Side-chain changes in a minibinder against a Tubulin/FtsZ GTPase domain-containing protein

The target is a Tubulin/FtsZ GTPase domain-containing protein from Aliarcobacter.

Target sequence: MKKITIVGLGNMGLNFINSVNKDFKKNISDIEINSLLLIPKELDKDFIINNIQKNHQIFVVAGLGGSTSNALIELVDILKRIDINPNVIVLKPFAFEGKEKVELANSVIEKLNDSLNNLKIFDNNDIDSLGDKNLPMKEMFTLMDKNIFEFIIKKASM

Starting binder sequence: SKAEEQAAEIKKLIGYARGAIKNGLEVKAVKLVIKQLVIVVKHFEKDEGPDNAEVLKFKKQALEIIKAAEKKYGIDLSDFIKELFNN

The two are predicted to dock like this:
């Protein structure tokens, strides 16, 4: 049986984990799915070490552009120091959120590309291409989260 | 409450839309935030009723934003206006 841990970082990560636990994983019986929520303000290295199972495939999910952006870099460094090479999944902010958020997100992606083999980038600006044009932003995030989860399950099953 | 969360989301999108127009962001980004604003205002109207005072206020603000974008960018956004007032 495949075993994965989904690490959610910040508000986007929390919302993603809630969607997985409440809904998405109900139809998944051939993969053991554990969840871990981490708070960006204060990453606790000992807590991470004690709660990450090295025999699991590790998937880190975070939204970029806000305060979570720098915490993600720190988290990846912590995981790599304990010999974990995570699959990192990031969601870029909308362009309309402003240049500062977009530039921070791009800067973080650039740093992560230098240090990771397994970075997957989803982009809020692509939401209209997901097919349902009449969803409010909150429901569009749920659709995006479903696509992220499908990627995780496909990757874990390989 | 649900109504308070929806109103806060609308206010946030209004701020984003005004900022995007003021700062001259790309037409695609401006259209996307206007689209989202219209969607969320219409969902709020569905939930709270068309005569709700906040619904009427948000519709007026959304219309003003759409008109400002049309003027600044020289584009036709009449489909968004139609959707905003469609029953």
């Amino acid at each position: 049986m495949k075993k994965i841990t989904i690490v959610g970082l910040g508000n986007m990560g929390l919302n993603f984990i809630n969607s997985v636990n409440k809904d998405f994983k109900k139809n998944i019986s051939d993969i053991e799915i554990n969840s871990l929520l981490l708070i960006p303000k204060e990453l606790d290295k000992d807590f991470i070490i004690n709660n990450i199972q090295k025999n699991h495939q590790i998937f880190v999910v975070a939204g970029l552009g806000g305060s979570t952006s720098n915490a993600l870099i720190e988290l990846v460094d912590i995981l790599k120091r304990i010999d974990i090479n995570p699959n990192v999944i990031v969601l870029k902010p909308f362009a309309f959120e402003g240049k500062e958020k977009v530039e921070l997100a791009n800067s973080v992606i650039e740093k992560l590309n230098d240090s990771l083999n397994n970075l997957k980038i989803f982009d809020n600006n692509d939401i209209d291409s997901l097919g349902d044009k009449n969803l409010p932003m909150k429901e569009m995030f749920t659709l995006m989260d479903k696509n992220i989860f499908e990627f995780i399950i496909k990757k874990a099953s390989m | 409450s649900k109504a308070e969360e929806q109103a806060a989301e609308i206010k946030k999108l209004i701020g984003y839309a005004r900022g995007a127009i003021k700062n001259g962001l790309e037409v695609k980004a401006v259209k996307l935030v206007i689209k989202q604003l219209v969607i969320v205002v219409k969902h709020f109207e569905k939930d709270e009723g068309p005569d709700n005072a906040e619904v009427l206020k948000f519709k007026k603000q959304a219309l003003e934003i759409i008109k400002a974008a049309e003027k600044k960018y020289g584009i036709d956004l009449s489909d968004f206006i139609k959707e905003l007032f469609n029953n």

Nothing here is measured: all structures and all effects on binding are a model's predictions.

Variant 1. The starting design is the first running best, and the change is Ala29→Leu in its second helix, where the alanine only grazes target Ala95 and Phe96. The mutant should bind far less avidly than the running best, according to the prediction. The model cannot place it reliably on the target, so its contacts are unknown. One inference is that leucine needs more room than this spot offers.

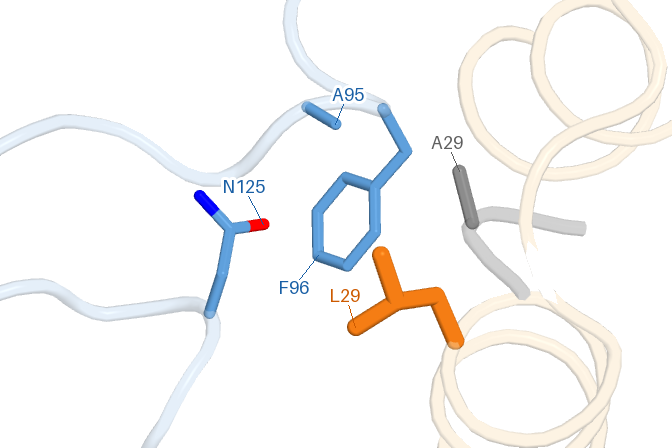
Binder Ala29→Leu, with the old side chain in gray, the new one in orange, and target Ala95, Phe96 and Asn125 in blue. Only one of the repeated predictions is pictured each time, with dashes for its possible hydrogen bonds; the text counts only contacts that most of the models share.

Variant 2. Tyr16→Ala removes a ring in the binder's first helix that lies against target Phe96 and Glu97. So here's the deal with this variant: it is predicted to bind far worse. No dependable bound structure emerges. A methyl group probably cannot replace the broad surface that tyrosine offers to the target's phenylalanine.

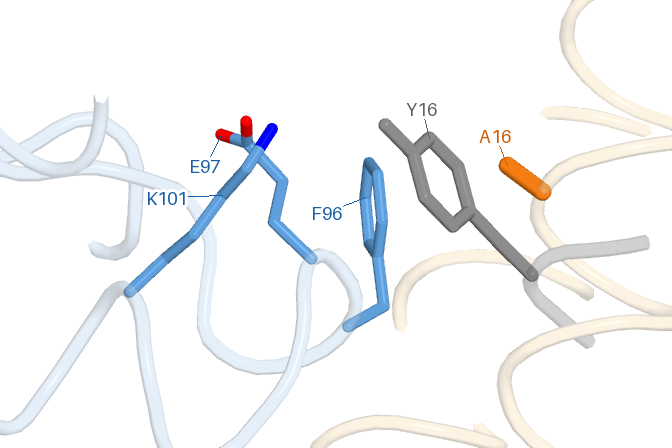
Binder Tyr16→Ala, shown with target Phe96, Glu97 and Lys101.

Variant 3. Ile39→Ala shortens a side chain in the binder's second helix that rests on the target loop of Asn134, Leu135 and Pro136. In this mutant, predicted binding is greatly diminished. Its position on the target is uncertain, but the result suggests that the isoleucine's nonpolar bulk helps seat the helix against the loop.

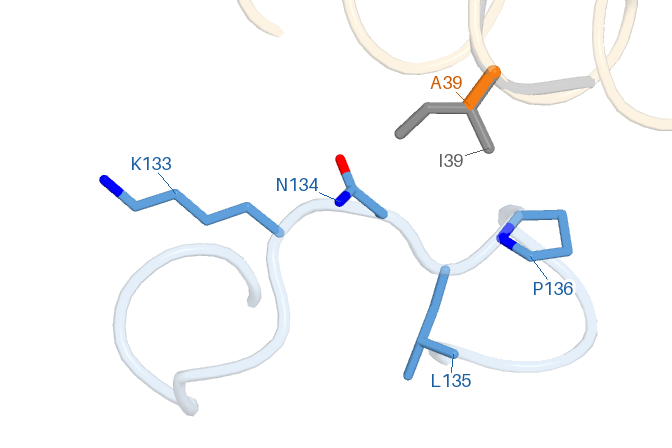
Binder Ile39→Ala, laid onto the earlier design's pose, with target Lys133, Asn134, Leu135 and Pro136.

Variant 4. Two binder changes come together, Tyr16→Phe and His43→Asn. The tyrosine meets target Phe96 and Glu97, while the histidine, in the second helix, touches target Pro136. The short version for the pair: far worse predicted binding. The model settles on no trustworthy complex. Losing the tyrosine hydroxyl, the histidine ring or both could be responsible, and this variant cannot separate them.

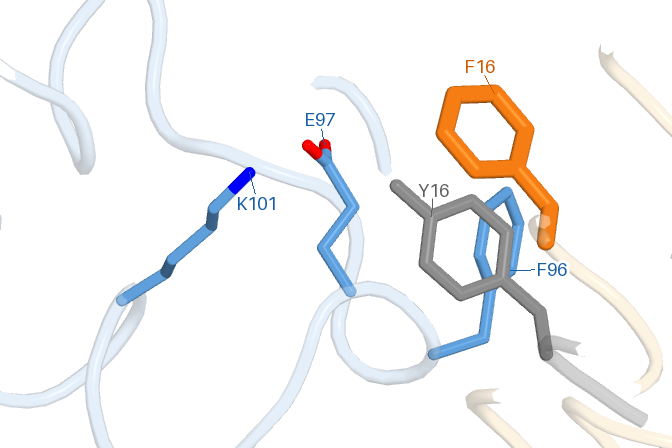
Binder Tyr16→Phe, shown with target Phe96, Glu97 and Lys101.

Variant 5. Ala29→Ile puts a branched side chain where the binder's alanine lightly brushes target Ala95 and Phe96. The mutant is expected to bind far less avidly than the running best. As with leucine, there is no reliable placement to inspect. Two larger hydrophobic residues now fare alike, which points to limited space.

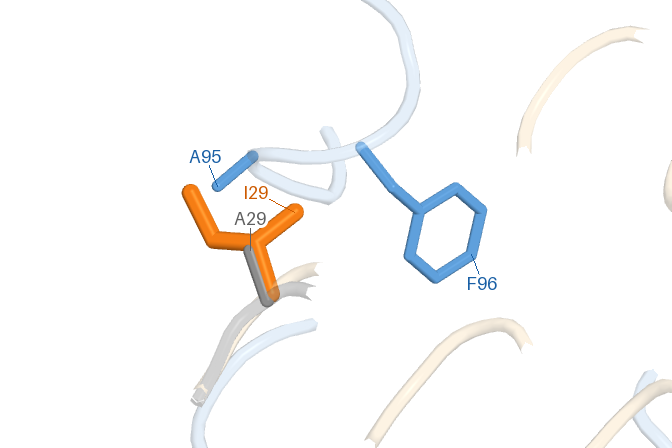
Binder Ala29→Ile, laid onto the earlier design's pose, with target Ala95 and Phe96.

Variant 6. Gln36→Thr and His43→Phe both alter the binder's second helix. The glutamine touches target Met137 and hydrogen-bonds to its backbone, and the histidine lies against target Pro136. Here's the deal with this pair: modelled binding is far worse. The bound arrangement is unresolved. Threonine may be too short to reach the target, and it suits a helix less well, but neither change is tested alone.

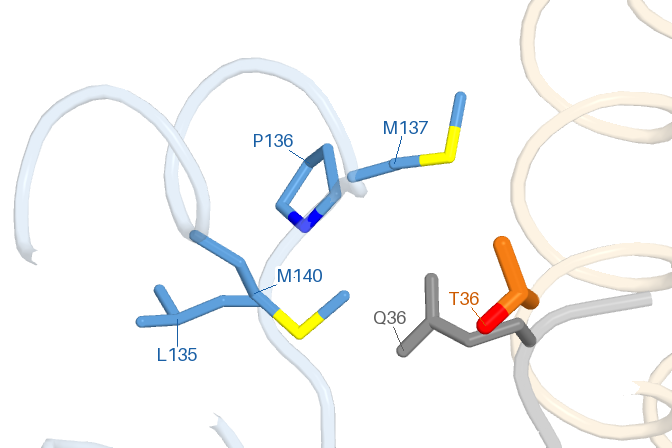
Binder Gln36→Thr, shown with target Leu135, Pro136, Met137 and Met140.

Variant 7. Val40→Glu replaces a small nonpolar residue of the binder's second helix that touches target Pro136. In this mutant, predicted binding is greatly enhanced, and it becomes the running best. Glutamate keeps the proline contact and adds a hydrogen bond to the backbone of target Met137. Elsewhere, binder Leu25 meets target Lys99 and binder Ala29 settles against target Ala95 and Phe96, while binder Ile39 leaves the proline. The carboxylate probably anchors the helix by accepting a bond from a backbone NH, which valine's side chain cannot do.

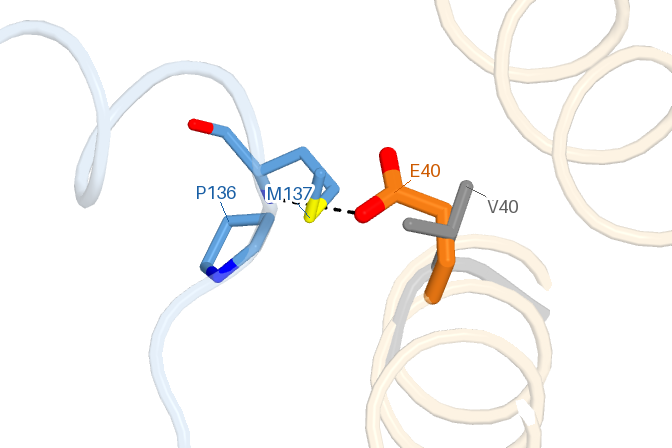
Binder Val40→Glu, shown with target Pro136 and Met137.

Variant 8. With Glu40 carried forward, Leu32→Trp enlarges a residue of the binder's second helix that nestles among target Phe94, Phe96 and Ile127. The short version: binding is predicted to be far worse. The model finds no convincing way to seat this variant. Tryptophan suits a nonpolar patch chemically, but its rigid double ring is probably too large for this one.

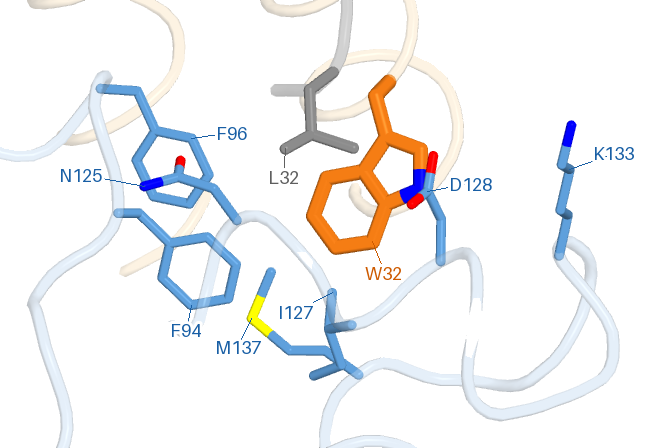
Binder Leu32→Trp, with target residues including Phe94, Phe96, Ile127 and Asp128.

Variant 9. The change is binder Tyr16→Leu. In the running best, the tyrosine lies against target Phe96 and Glu97 and also hydrogen-bonds to that glutamate. The mutant is expected to bind far less avidly. Leucine keeps only the phenylalanine contact, and binder Gln36 loses touch with target Ile127. Hydrophobicity alone seems insufficient here, since tyrosine supplies both a flat ring and a polar tip.

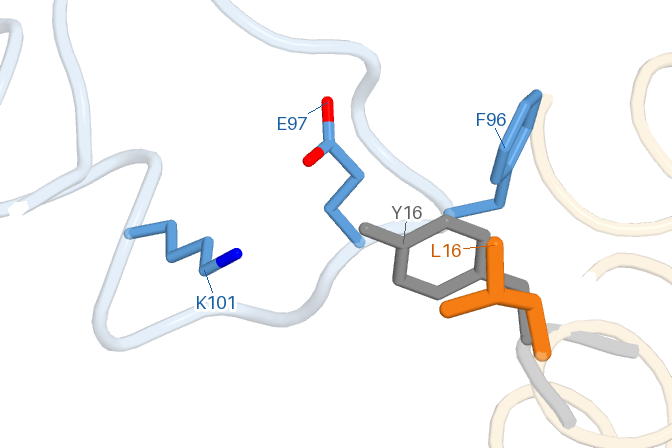
Binder Tyr16→Leu, shown with target Phe96, Glu97 and Lys101.

Variant 10. Leu25→Phe alters a binder loop residue that touches target Phe96 and Lys99. So here's the deal with this one: it is predicted to bind worse. The new ring still meets target Phe96 but trades Lys99 for Gly98, and binder Ala29 loses its contact with target Phe96. The wider side chain may fit poorly beside the lysine and disturb the neighbouring packing.

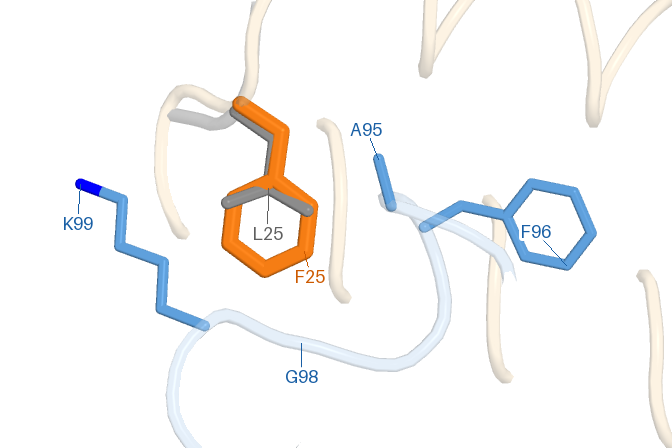
Binder Leu25→Phe, shown with target Ala95, Phe96, Gly98 and Lys99.

Variant 11. Leu13→Phe puts a ring in the binder's first helix, where leucine rests on target Met137. In this mutant, computed binding is diminished. Phenylalanine reaches both target Phe96 and Met137, binder Glu40 gains packing against that methionine, and binder Gln36 bonds to the backbone of target Leu135. However, binder Glu9 parts from target Met137, and binder Gln36 from target Ile127. These mixed exchanges do not clearly explain the result, and they show that touching more of the target need not help.

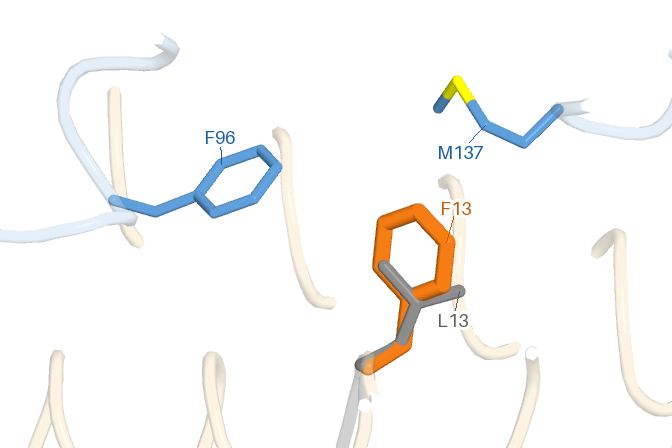
Binder Leu13→Phe, shown with target Phe96 and Met137.

Variant 12. Glu9→Met in the binder's first helix comes with His43→Phe in its second. The glutamate touches target Met137, while the histidine lies on target Pro136 and hydrogen-bonds to the backbone of target Asn134. The short version for the pair: better predicted binding, and a new running best. Methionine keeps the contact with target Met137 and phenylalanine the one with Pro136, although the hydrogen bond goes and binder Gln36 leaves target Ile127. Nonpolar partners plausibly suit methionine and proline better, but neither change can take the credit alone. His43→Phe also appears in variant 6, so it is evidently tolerable in some settings.

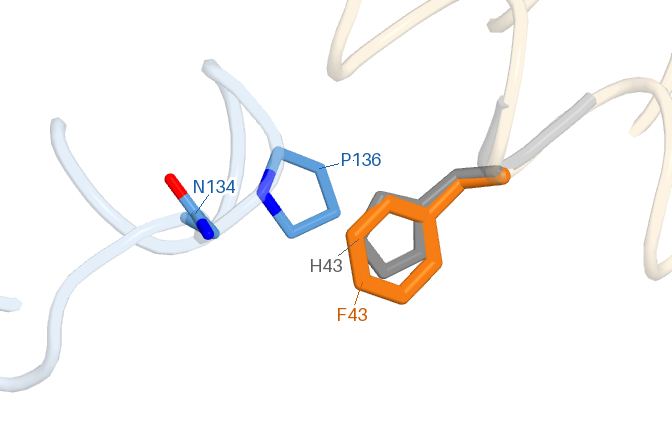
Binder His43→Phe, shown with target Asn134 and Pro136.

Variant 13. On a binder now carrying Met9, Glu40 and Phe43, Phe43→Tyr adds a hydroxyl to the ring that covers target Pro136. The mutant is expected to bind about as well as the running best, which stays in place. Tyrosine keeps the proline contact and restores the hydrogen bond to the backbone of target Asn134. That bond seems to add little, perhaps because it only replaces bonds to water.

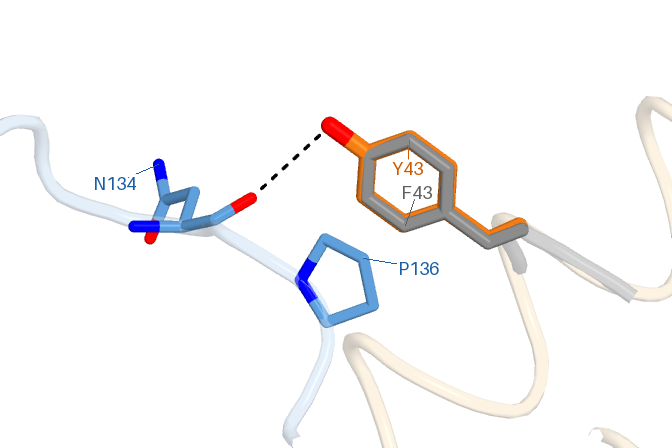
Binder Phe43→Tyr, shown with target Asn134 and Pro136.

Variant 14. Met9→Tyr and Ile39→Tyr replace binder residues that touch target Met137 and Asn134, respectively. Here's the deal with these two: predicted binding is far worse. The binder shifts, leaving its Tyr9 without a stable partner and its Tyr39 against target Met137 and Lys138. New polar links form, including a salt bridge from binder Lys28 to target Asp128. Meanwhile, binder Glu5 loses its salt bridge to target Lys138, binder Leu13 its contact with target Met137, and binder Tyr16 its hydrogen bond to target Glu97. One or both new rings probably fail to fit the earlier arrangement.

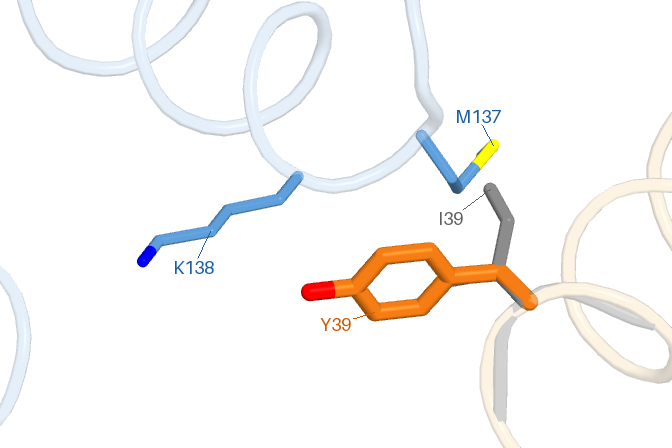
Binder Ile39→Tyr, with the old binder laid onto the new pose, beside target Met137 and Lys138.

Variant 15. Ala29→Ile returns, this time in a binder whose alanine sits snugly against target Ala95 and Phe96. In this mutant, predicted binding is diminished, though less severely than in variant 5. Isoleucine touches the same target residues, while binder Leu25 comes away from target Phe96. The extra bulk finds no new partner, and crowding remains the likely explanation.

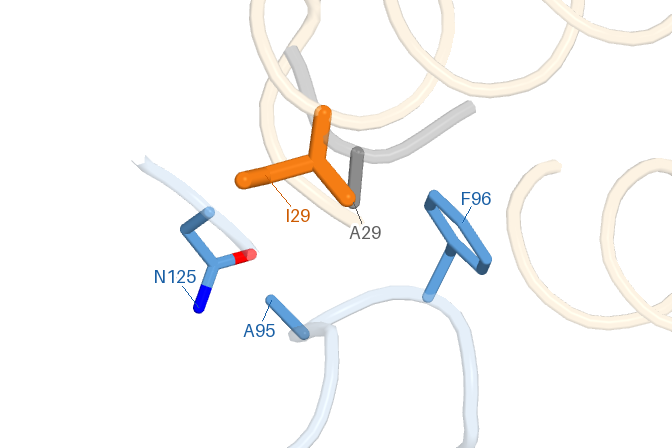
Binder Ala29→Ile, shown with target Ala95, Phe96 and Asn125.

Variant 16. Gln36→Leu replaces a polar residue of the binder's second helix that now touches only target Met137, without a hydrogen bond. The short version: binding is predicted to be better, and this becomes the running best. Leucine reaches target Phe94, Phe96, Ile127, Met137 and Met140. Nearby, binder Leu32 trades target Ile127 for Asn125 and Asp128, binder Phe43 gains target Asn134, and binder Glu40 leaves target Pro136. Leucine appears to fill a hydrophobic pocket that a polar amide serves less well.

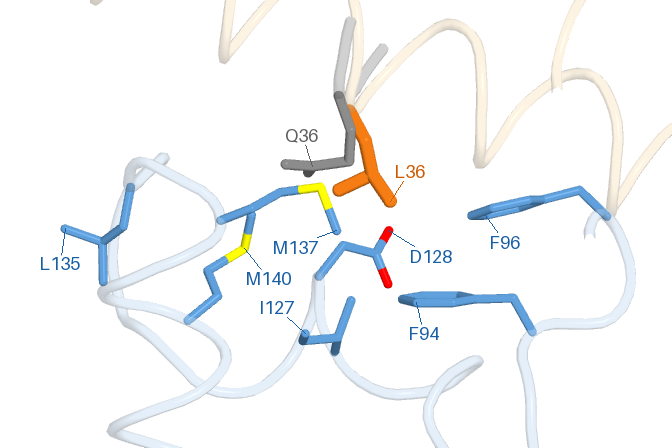
Binder Gln36→Leu, with target residues including Phe94, Phe96, Ile127, Met137 and Met140.

Variant 17. With Leu36 carried forward, Leu25→Ile moves the branch point of the binder loop residue that meets target Phe96 and Lys99. The mutant is predicted to bind much as the running best does, so leucine stays. Isoleucine keeps the lysine contact and gives up the phenylalanine. Taken with variant 10, this suggests that target Lys99 is the more useful partner for this position.

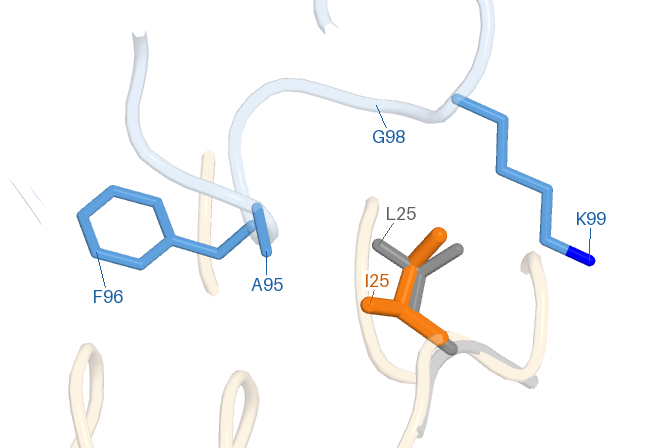
Binder Leu25→Ile, shown with target Ala95, Phe96, Gly98 and Lys99.

The best design overall is variant 16, which carries Glu9→Met, Gln36→Leu, Val40→Glu and His43→Phe. It is predicted to bind far better than the starting design, and its interface is modelled with confidence.

Final binder sequence: SKAEEQAAMIKKLIGYARGAIKNGLEVKAVKLVIKLLVIEVKFFEKDEGPDNAEVLKFKKQALEIIKAAEKKYGIDLSDFIKELFNN

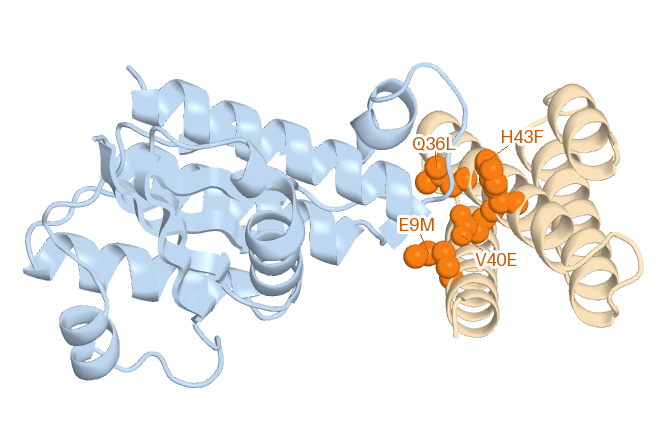
The whole final complex, with the target in pale blue, the binder in pale orange, and the side chains that differ from the start as orange spheres.

Against this target, the predictions favor a closely fitted hydrophobic centre around target Phe96 and Met137. Binder Leu36 bridges those two residues, supported by Leu13, Leu32 and Val33. Beside target Phe96, the binder does best with tyrosine at position 16, a small alanine at 29, and leucine or isoleucine at 25 to reach target Lys99.

Along the target stretch from Asn134 to Met137, the predictions favor binder Ile39 and especially Glu40, which bonds to the target backbone and gives the largest predicted gain. Binder Met9 and Phe43 are favored as a pair, with tyrosine about as good at 43. Salt bridges from binder Glu5 to target Lys138 and from binder Lys35 to target Asp128 complete the modelled interface, though no variant tests them directly. The predictions argue against added bulk at binder position 29, aromatic rings at 13, 25 or 32, trimming Ile39 to alanine, and replacing Tyr16.